Researcher: The target is the bacterial large ribosomal subunit protein bL21, with this sequence: MYAVIESGGKQHRVTEGEILQLEKLKAGAGDEVTFDRILLVGEGESVKIGTPYIEGGQVTAEVLKQSRGSKIKVVKFNRRKHFQKTQGHRQSFTEVKITGIKG

The starting minibinder is: DPEEDAVIMMLAAFTRAAAGDEESWEYVREQFPSEEAFEKIKSMFLDLLEKAGSIEEFVEFLQENYKEYIEMILELLQ

Structure prediction before any mutation:
Amino acid sequence: MYAVIESGGKQHRVTEGEILQLEKLKAGAGDEVTFDRILLVGEGESVKIGTPYIEGGQVTAEVLKQSRGSKIKVVKFNRRKHFQKTQGHRQSFTEVKITGIKG
Amino acid sequence: DPEEDAVIMMLAAFTRAAAGDEESWEYVREQFPSEEAFEKIKSMFLDLLEKAGSIEEFVEFLQENYKEYIEMILELLQ
């Protein structure tokens, strides 16, 4: 059984037990979160498609950590004529483990 | 199967677009190798939506025939 959920303005295909990174959610590690924006649920050769969300559809997940992406170090350079400063970027994310799919 | 996963994601996006989310059409467009392929599939789904008369009936047609739509979309993605 799999589902397509909408979170953070993006679609994610998920299966029970899967670990994935989502746009930051307001939850702490160990918290359970519930997604109610379920676009599609499939099992075997059958599919259920929402209009656009499946009524009564639900995906549950456990928050594993709240984190920012690893920072790959960006080297600052000093150019005397045309100085340009470049720094690394970090994006906040919530890592979750899918615990259940109901559709 | 990564190809079937991509088609499943596109079916969800088509349904959002049919429900009135215009930004979902851009997501779908980005999945195709050419504008011609995208316009062909978009025209087909819009015709289906018009004949269905509602988003609910449109979804019912998709659910009953989704394997045929998967095969057709995969051919357009090659």
């Amino acid at each position: 059984m799999y589902a397509v959920i909408e979170s953070g303005g993006k679609q994610h295909r998920v299966t029970e037990g899967e670990i994935l990174q989502l746009e930051k959610l307001k939850a702490g590690a160990g918290d359970e979160v519930t997604f109610d924006r379920i676009l599609l649920v499939g099992e075997g050769e059958s599919v259920k498609i929402g209009t656009p969300y499946i009524e009564g559809g639900q995906v549950t997940a456990e928050v594993l950590k709240q984190s920012r992406g690893s920072k790959i170090k960006v080297v600052k350079f000093n150019r005397r004529k045309h100085f340009q400063k470049t720094q690394g970027h970090r994006q906040s994310f919530t890592e979750v483990k899918i615990t259940g799919i109901k559709g | 199967d990564p190809e079937e996963d991509a088609v499943i994601m596109m079916l969800a996006a088509f349904t959002r677009a049919a429900a009135g989310d215009e930004e979902s059409w851009e997501y779908v467009r980005e999945q195709f190798p050419s504008e011609e392929a995208f316009e062909k599939i978009k025209s087909m789904f819009l015709d289906l939506l018009e004949k269905a008369g509602s988003i609910e009936e449109f979804v019912e047609f998709l659910q009953e025939n989704y394997k045929e739509y998967i095969e057709m979309i995969l051919e357009l993605l090659q």

Modeller: All structures and binding effects here are model predictions, not experimental findings.

Researcher: The first trial makes M9G and R16Q in the binder's first helix. What happens?

Modeller: The pair is expected to hurt, so the starting design remains the running best. Binder Met9 lies against target Val4, Gln11, His12 and Arg13. Binder Arg16 forms a salt bridge with target Glu6, hydrogen-bonds to Gln11 and touches Leu39 and Pro52. The variant has no reliable placement, but lost packing from glycine and lost charge from glutamine are both plausible costs.

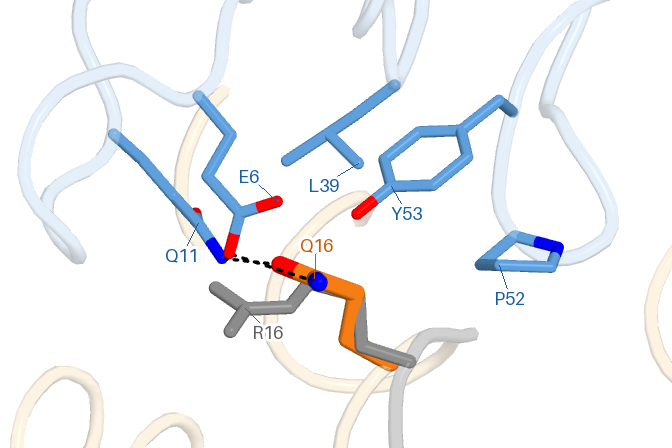
R16Q near target Glu6, Gln11 and Leu39, with the old side chain gray, the new one orange and target residues blue. Here and below, any dashes link polar atoms that lie close in one sampled model; some don't hold up in repeat predictions, and the text doesn't count them.

Researcher: What about A19D in the first helix with V59F in the fourth?

Modeller: That ranks lower and is dropped. Asp19 still touches target Pro52, but brings a charge to a nonpolar contact. Val59 meets target Ile49 and Thr51, whereas Phe59 meets Thr51 and Pro52. Binder Tyr66 gains contact with target Ile49, while binder Thr15 loses it and Ile55 leaves target Thr51. The ring may be too bulky for this spot.

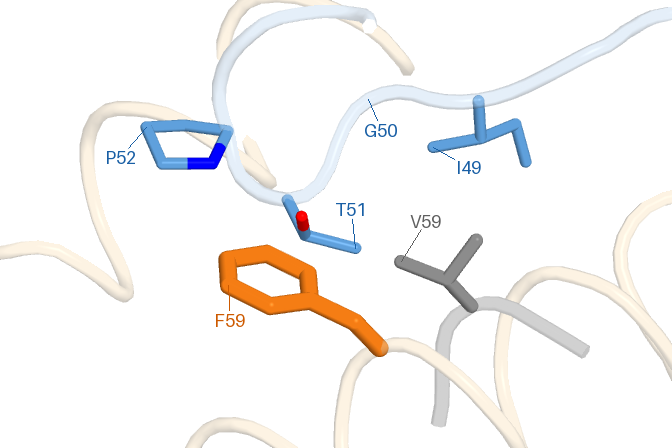
V59F beside target Ile49, Thr51 and Pro52.

Researcher: And M9F together with V59S and K67R in the fourth helix?

Modeller: This is a poorer predicted binder, also set aside. Its position on the target is uncertain, so I can only reason from the old contacts. Phenylalanine may fit less well than flexible Met9, and serine puts a polar group where Val59 meets target Ile49. Arginine keeps the charge that pairs Lys67 with target Glu45.

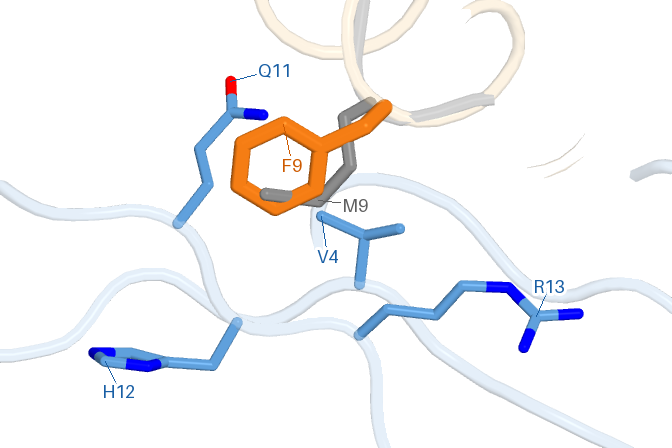
M9F beside target Val4, Gln11, His12 and Arg13.

Researcher: How does the binder fare with L11F in the first helix, plus Q63L and Y66S in the fourth?

Modeller: It ranks far lower, with no dependable pose. Binder Leu11 only grazes target Leu40. Binder Gln63 lies along target Val47, Lys48 and Ile49 and hydrogen-bonds to the Ile49 backbone, which a leucine side chain cannot do. Binder Tyr66 covers target Glu45, Ser46 and Val47, and serine is probably too short to replace it. The start stays the running best.

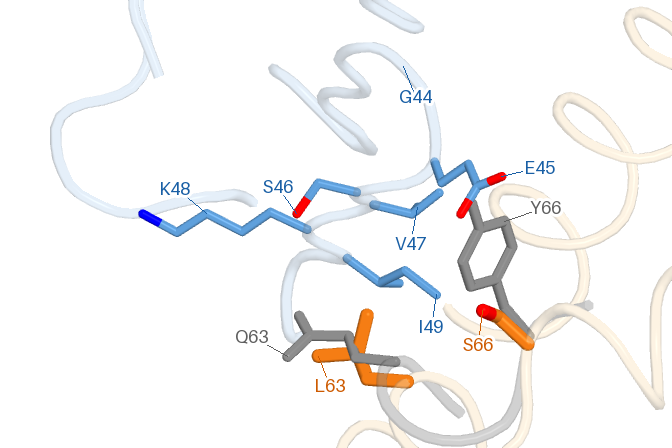
Q63L and Y66S along the target stretch from Gly44 to Ile49.

Researcher: Next come D5E and A12K in the first helix, with Y27R in the second.

Modeller: They are predicted to impair binding greatly and are discarded. Binder Ala12 sits against target Val4, Leu39 and Leu40, a hydrophobic patch likely to be a bad home for a long, charged lysine. Glu5 keeps the charge that pairs Asp5 with target Arg13, and binder Tyr27 only brushes target Gln11. Lysine is my main suspect, though no trustworthy pose confirms it.

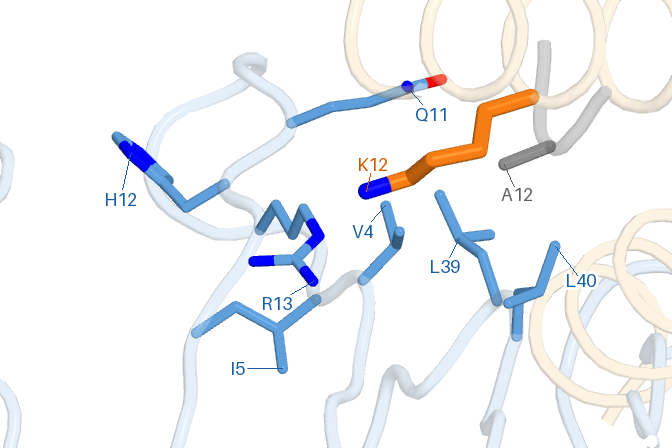
A12K near target Val4, Leu39 and Leu40, with the variant laid onto the earlier design's pose.

Researcher: What do A12Y and A19K give?

Modeller: A much poorer predicted binder, again without a clear placement, so neither is kept. Tyrosine is uncharged, which suggests that bulk itself may be a problem at binder position 12. Lysine also replaces the small Ala19 against target Pro52, so the blame could be shared.

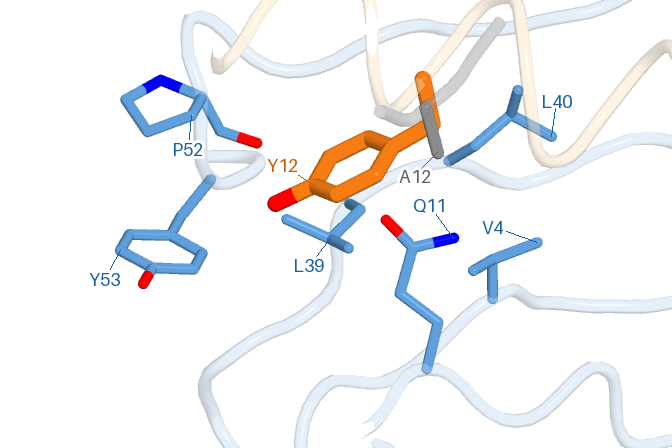
A12Y near target Val4, Leu39 and Leu40, with the variant laid onto the earlier design's pose.

Researcher: Take L11Y with E56Q in the fourth helix.

Modeller: These are expected to hurt badly, and the running best is unchanged. Binder Leu11 and Glu56 only skim target Leu40 and Thr51, respectively, and the variant has no convincing pose, so contacts don't explain the drop. Both trials with a ring at position 11 fare badly, which may mean that room there is limited.

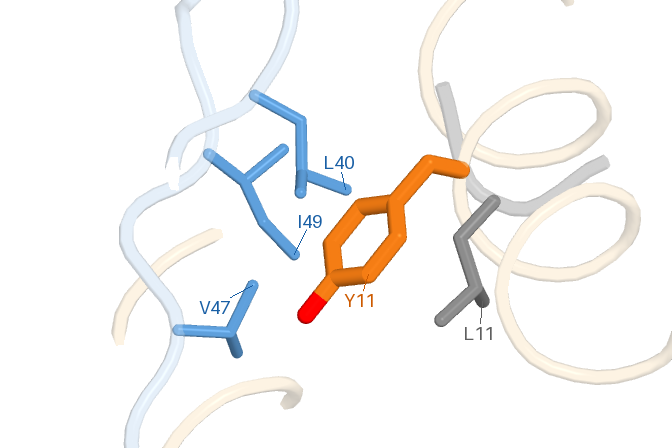
L11Y near target Leu40, Val47 and Ile49, with the variant laid onto the earlier design's pose.

Researcher: How about L11T and T15V in the first helix, with K42R in the third?

Modeller: This ranks higher and becomes the running best, carrying all three forward. Thr11 grazes target Ile49 instead of Leu40. Where Thr15 meets target Ile49, Val15 meets Pro52, and swapping a hydroxyl for a methyl may suit that nonpolar ring. Binder position 42 has no lasting target contact either way. The gain comes despite binder Tyr66 losing its hydrogen bonds to the backbone of target Glu45 and Ser46, and no single substitution can be credited.

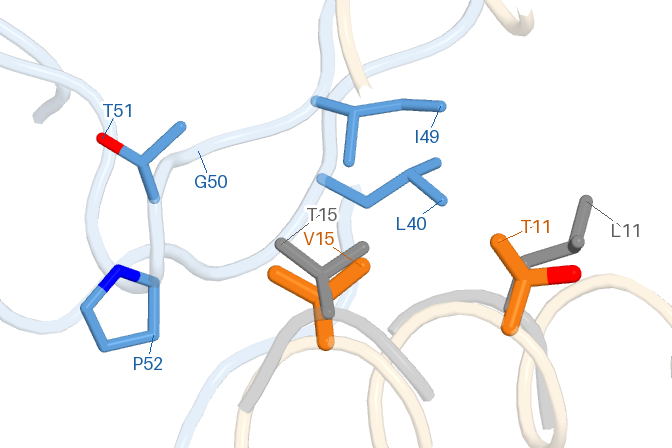
T15V and L11T near target Leu40, Ile49 and Pro52.

Researcher: On that design, what do R16Y and the fourth-helix substitution L62Y do?

Modeller: They are predicted to impair binding severely and are left behind. No reliable pose emerges. Tyrosine cannot reproduce the salt bridge from binder Arg16 to target Glu6, and a larger, more polar ring may disturb the hydrophobic contact between binder Leu62 and target Ile49.

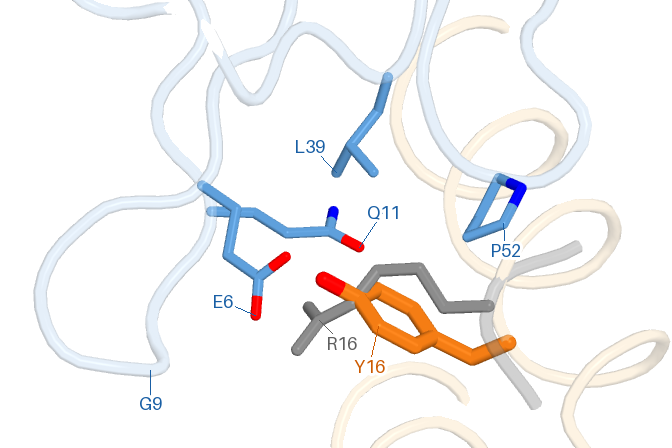
R16Y near target Glu6, Gln11 and Leu39, with the variant laid onto the earlier design's pose.

Researcher: And D5Q with A12L?

Modeller: The variant ranks far lower, its placement is uncertain, and it is dropped. Glutamine removes the charge that binder Asp5 offers target Arg13. Leucine matches the greasy character of target Val4 and Leu39, but may simply not fit where Ala12 does.

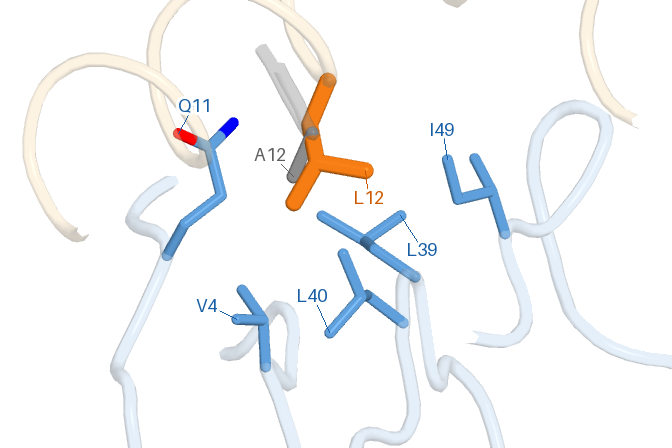
A12L beside target Val4, Leu39 and Leu40.

Researcher: What follows from R16A and E56L?

Modeller: A poorer predicted binder, so the running best holds. Ala16 touches target Leu39 and Pro52, but the salt bridge to Glu6 and hydrogen bond to Gln11 disappear, as does the backbone hydrogen bond between binder Met9 and target Gln11. Leu56 rests more fully on target Thr51, while binder Ala12, Val15 and Ala19 gain target Leu40, Ile49 and Thr51, respectively. The extra packing apparently cannot repay the polar losses.

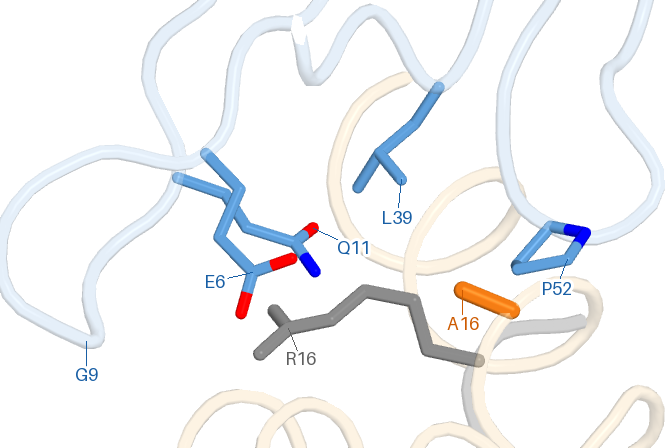
R16A near target Glu6, Gln11, Leu39 and Pro52.

Researcher: Suppose R16A comes with its helix neighbour A13E.

Modeller: That pair is expected to hurt a great deal and is not kept. Ala16 again gives up target Glu6 and Gln11, and now only brushes Leu39 and Pro52. Glu13 leans on target Gln11 but lacks the backbone hydrogen bond that Ala13 has with it. Adding an acid while removing the arginine may also be unfavorable so near target Glu6.

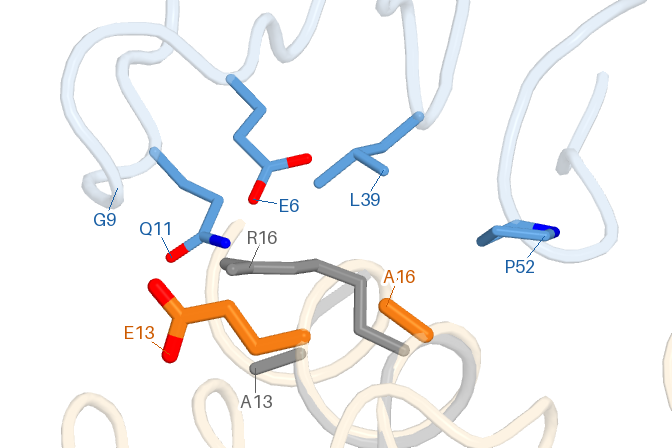
R16A and A13E near target Glu6, Gln11 and Leu39.

Researcher: What about R16I and A19G?

Modeller: They rank far lower and are discarded. Ile16 keeps only target Leu39, and Gly19 loses target Pro52. Binder Met9 and Ala13 also lose their backbone hydrogen bonds with target Gln11. Hydrophobic contact at position 16 seems a poor substitute for arginine's polar links, and glycine may loosen the helix too.

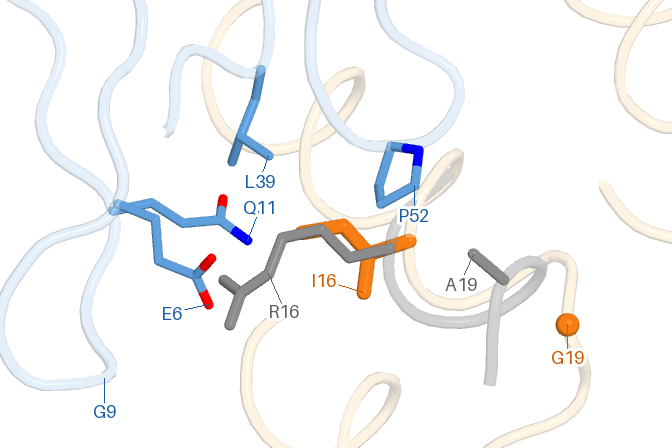
R16I and A19G near target Glu6, Gln11, Leu39 and Pro52.

Researcher: Now I8T in the first helix with Y66W in the fourth.

Modeller: These are predicted to improve binding, and both enter the running best. Thr8 keeps the contacts that Ile8 makes with target Tyr2 and Leu40. At this stage binder Tyr66 hydrogen-bonds to target Tyr2 and touches Val47, whereas Trp66 spreads across target Leu40, Val47 and Ile49. That broader hydrophobic cover plausibly outweighs losing the hydrogen bond and binder Lys67's salt bridge to target Glu45, although Thr8 may contribute.

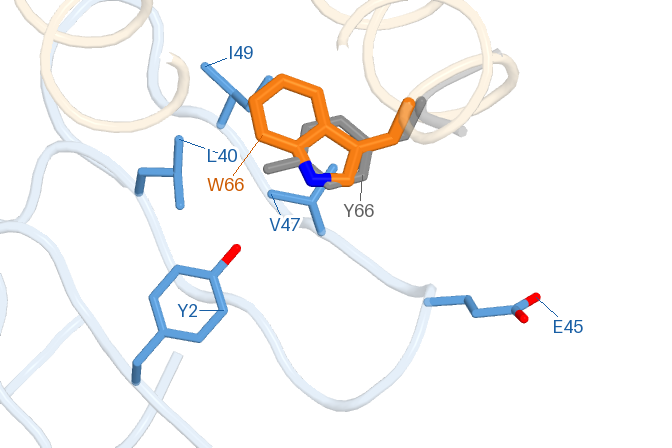
Y66W near target Tyr2, Leu40, Val47 and Ile49.

Researcher: How do A12T, R16F and L62F compare with that?

Modeller: They make a much poorer predicted binder, with no settled pose, and none is retained. Threonine adds size and polarity against target Val4 and Leu39, Phe16 cannot pair with the charge of target Glu6, and Phe62 changes the shape presented to target Ile49. Any of these could matter.

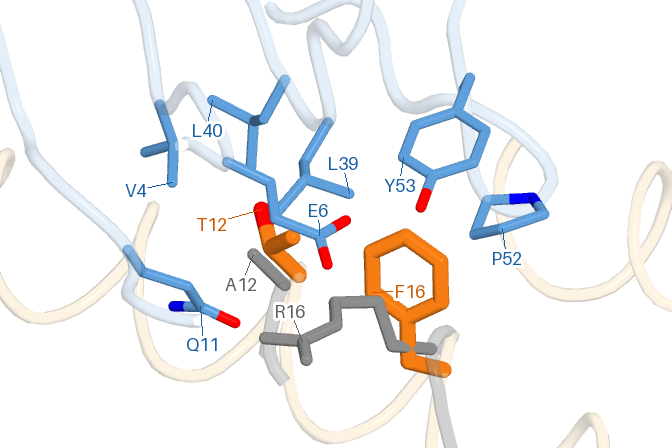
R16F and A12T near target Val4, Glu6 and Leu39, with the variant laid onto the earlier design's pose.

Researcher: And R16K, E56D and L62F?

Modeller: This ranks lower, leaving the running best in place. Lys16 preserves the salt bridge to target Glu6 and touches Pro52 and Tyr53, but loses Gln11 and Leu39. Phe62 only skims target Val47 and Ile49, where Leu62 sits firmly on Ile49. Asp56, like Glu56, hardly meets target Thr51. Charge alone may not replace arginine, but the looser contact at position 62 could equally be responsible.

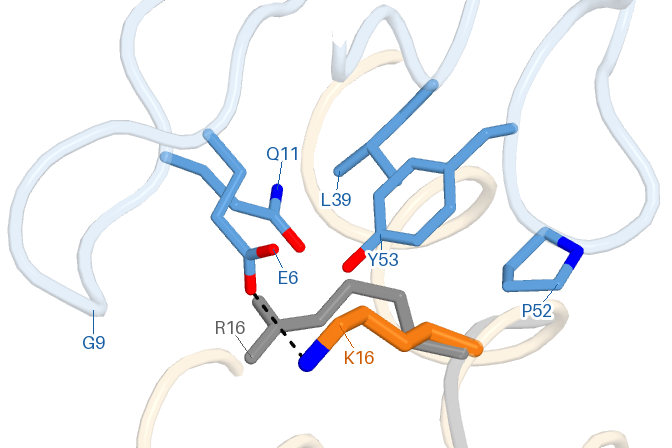
R16K near target Glu6, Gln11, Pro52 and Tyr53.

Researcher: What happens with S24G in the second helix and V59A in the fourth?

Modeller: They are expected to help greatly, and both join the running best. Binder position 24 has no persistent target contact before or after. Ala59 keeps target Ile49 but leaves Thr51, and binder Lys67 regains its salt bridge to target Glu45. A smaller nonpolar side chain may let the helix settle better, but the contacts don't explain so large a gain, and Gly24 may play a part.

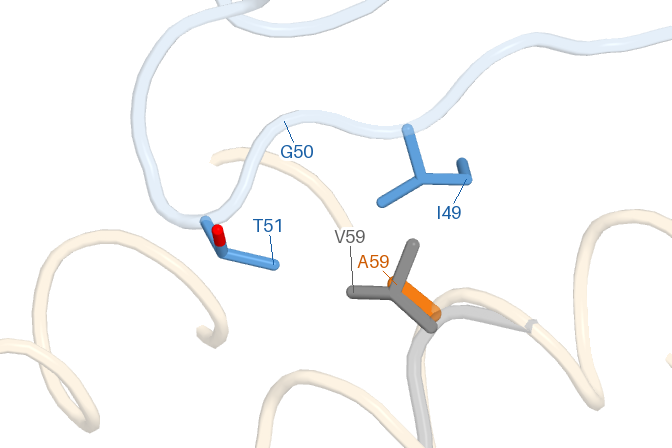
V59A beside target Ile49, Gly50 and Thr51.

Researcher: Which design is best overall?

Modeller: That one, which ranks far higher than the start and has a confidently predicted interface. It carries I8T, L11T, T15V, S24G, K42R, V59A and Y66W: DPEEDAVTMMTAAFVRAAAGDEEGWEYVREQFPSEEAFEKIRSMFLDLLEKAGSIEEFAEFLQENWKEYIEMILELLQ

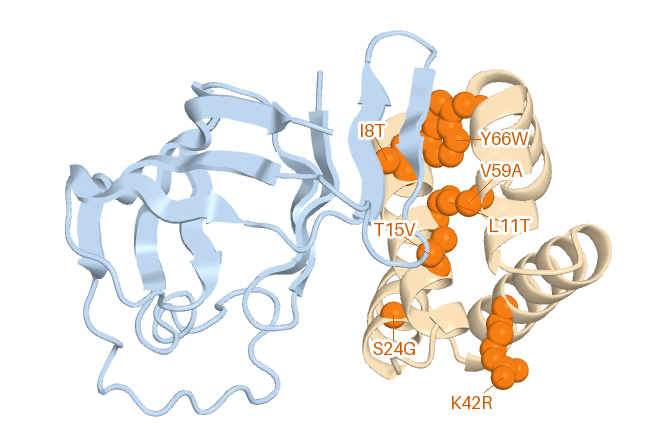
The whole final complex, with the target pale blue, the binder pale orange and side chains that differ from the start as orange spheres.

Researcher: So what does this target want from a binder?

Modeller: The predictions favor two helices covering its hydrophobic strand residues, with charge pairs alongside, though every trial mixes substitutions and each preference is an inference. On the binder's first helix, they favor Asp5 opposite target Arg13, Thr8 on Tyr2 and Leu40, flexible Met9 across Val4 and Gln11 to Arg13, and tiny Ala12 against Val4 and Leu39. Binder Arg16 supplies both a charge for target Glu6 and a hydrogen bond to Gln11, while small, nonpolar Val15 and Ala19 meet target Pro52.

On the fourth helix, they favor binder Ile55 on target Thr51, compact Ala59 and aliphatic Leu62 on Ile49, and Gln63 hydrogen-bonding to the Ile49 backbone. Binder Trp66 provides a broad ring over target Leu40, Val47 and Ile49, and Lys67 a positive charge for Glu45. They disfavor replacing binder Arg16, enlarging Ala12, putting a charge or glycine at position 19, and placing aromatic rings at positions 9, 11, 59 or 62.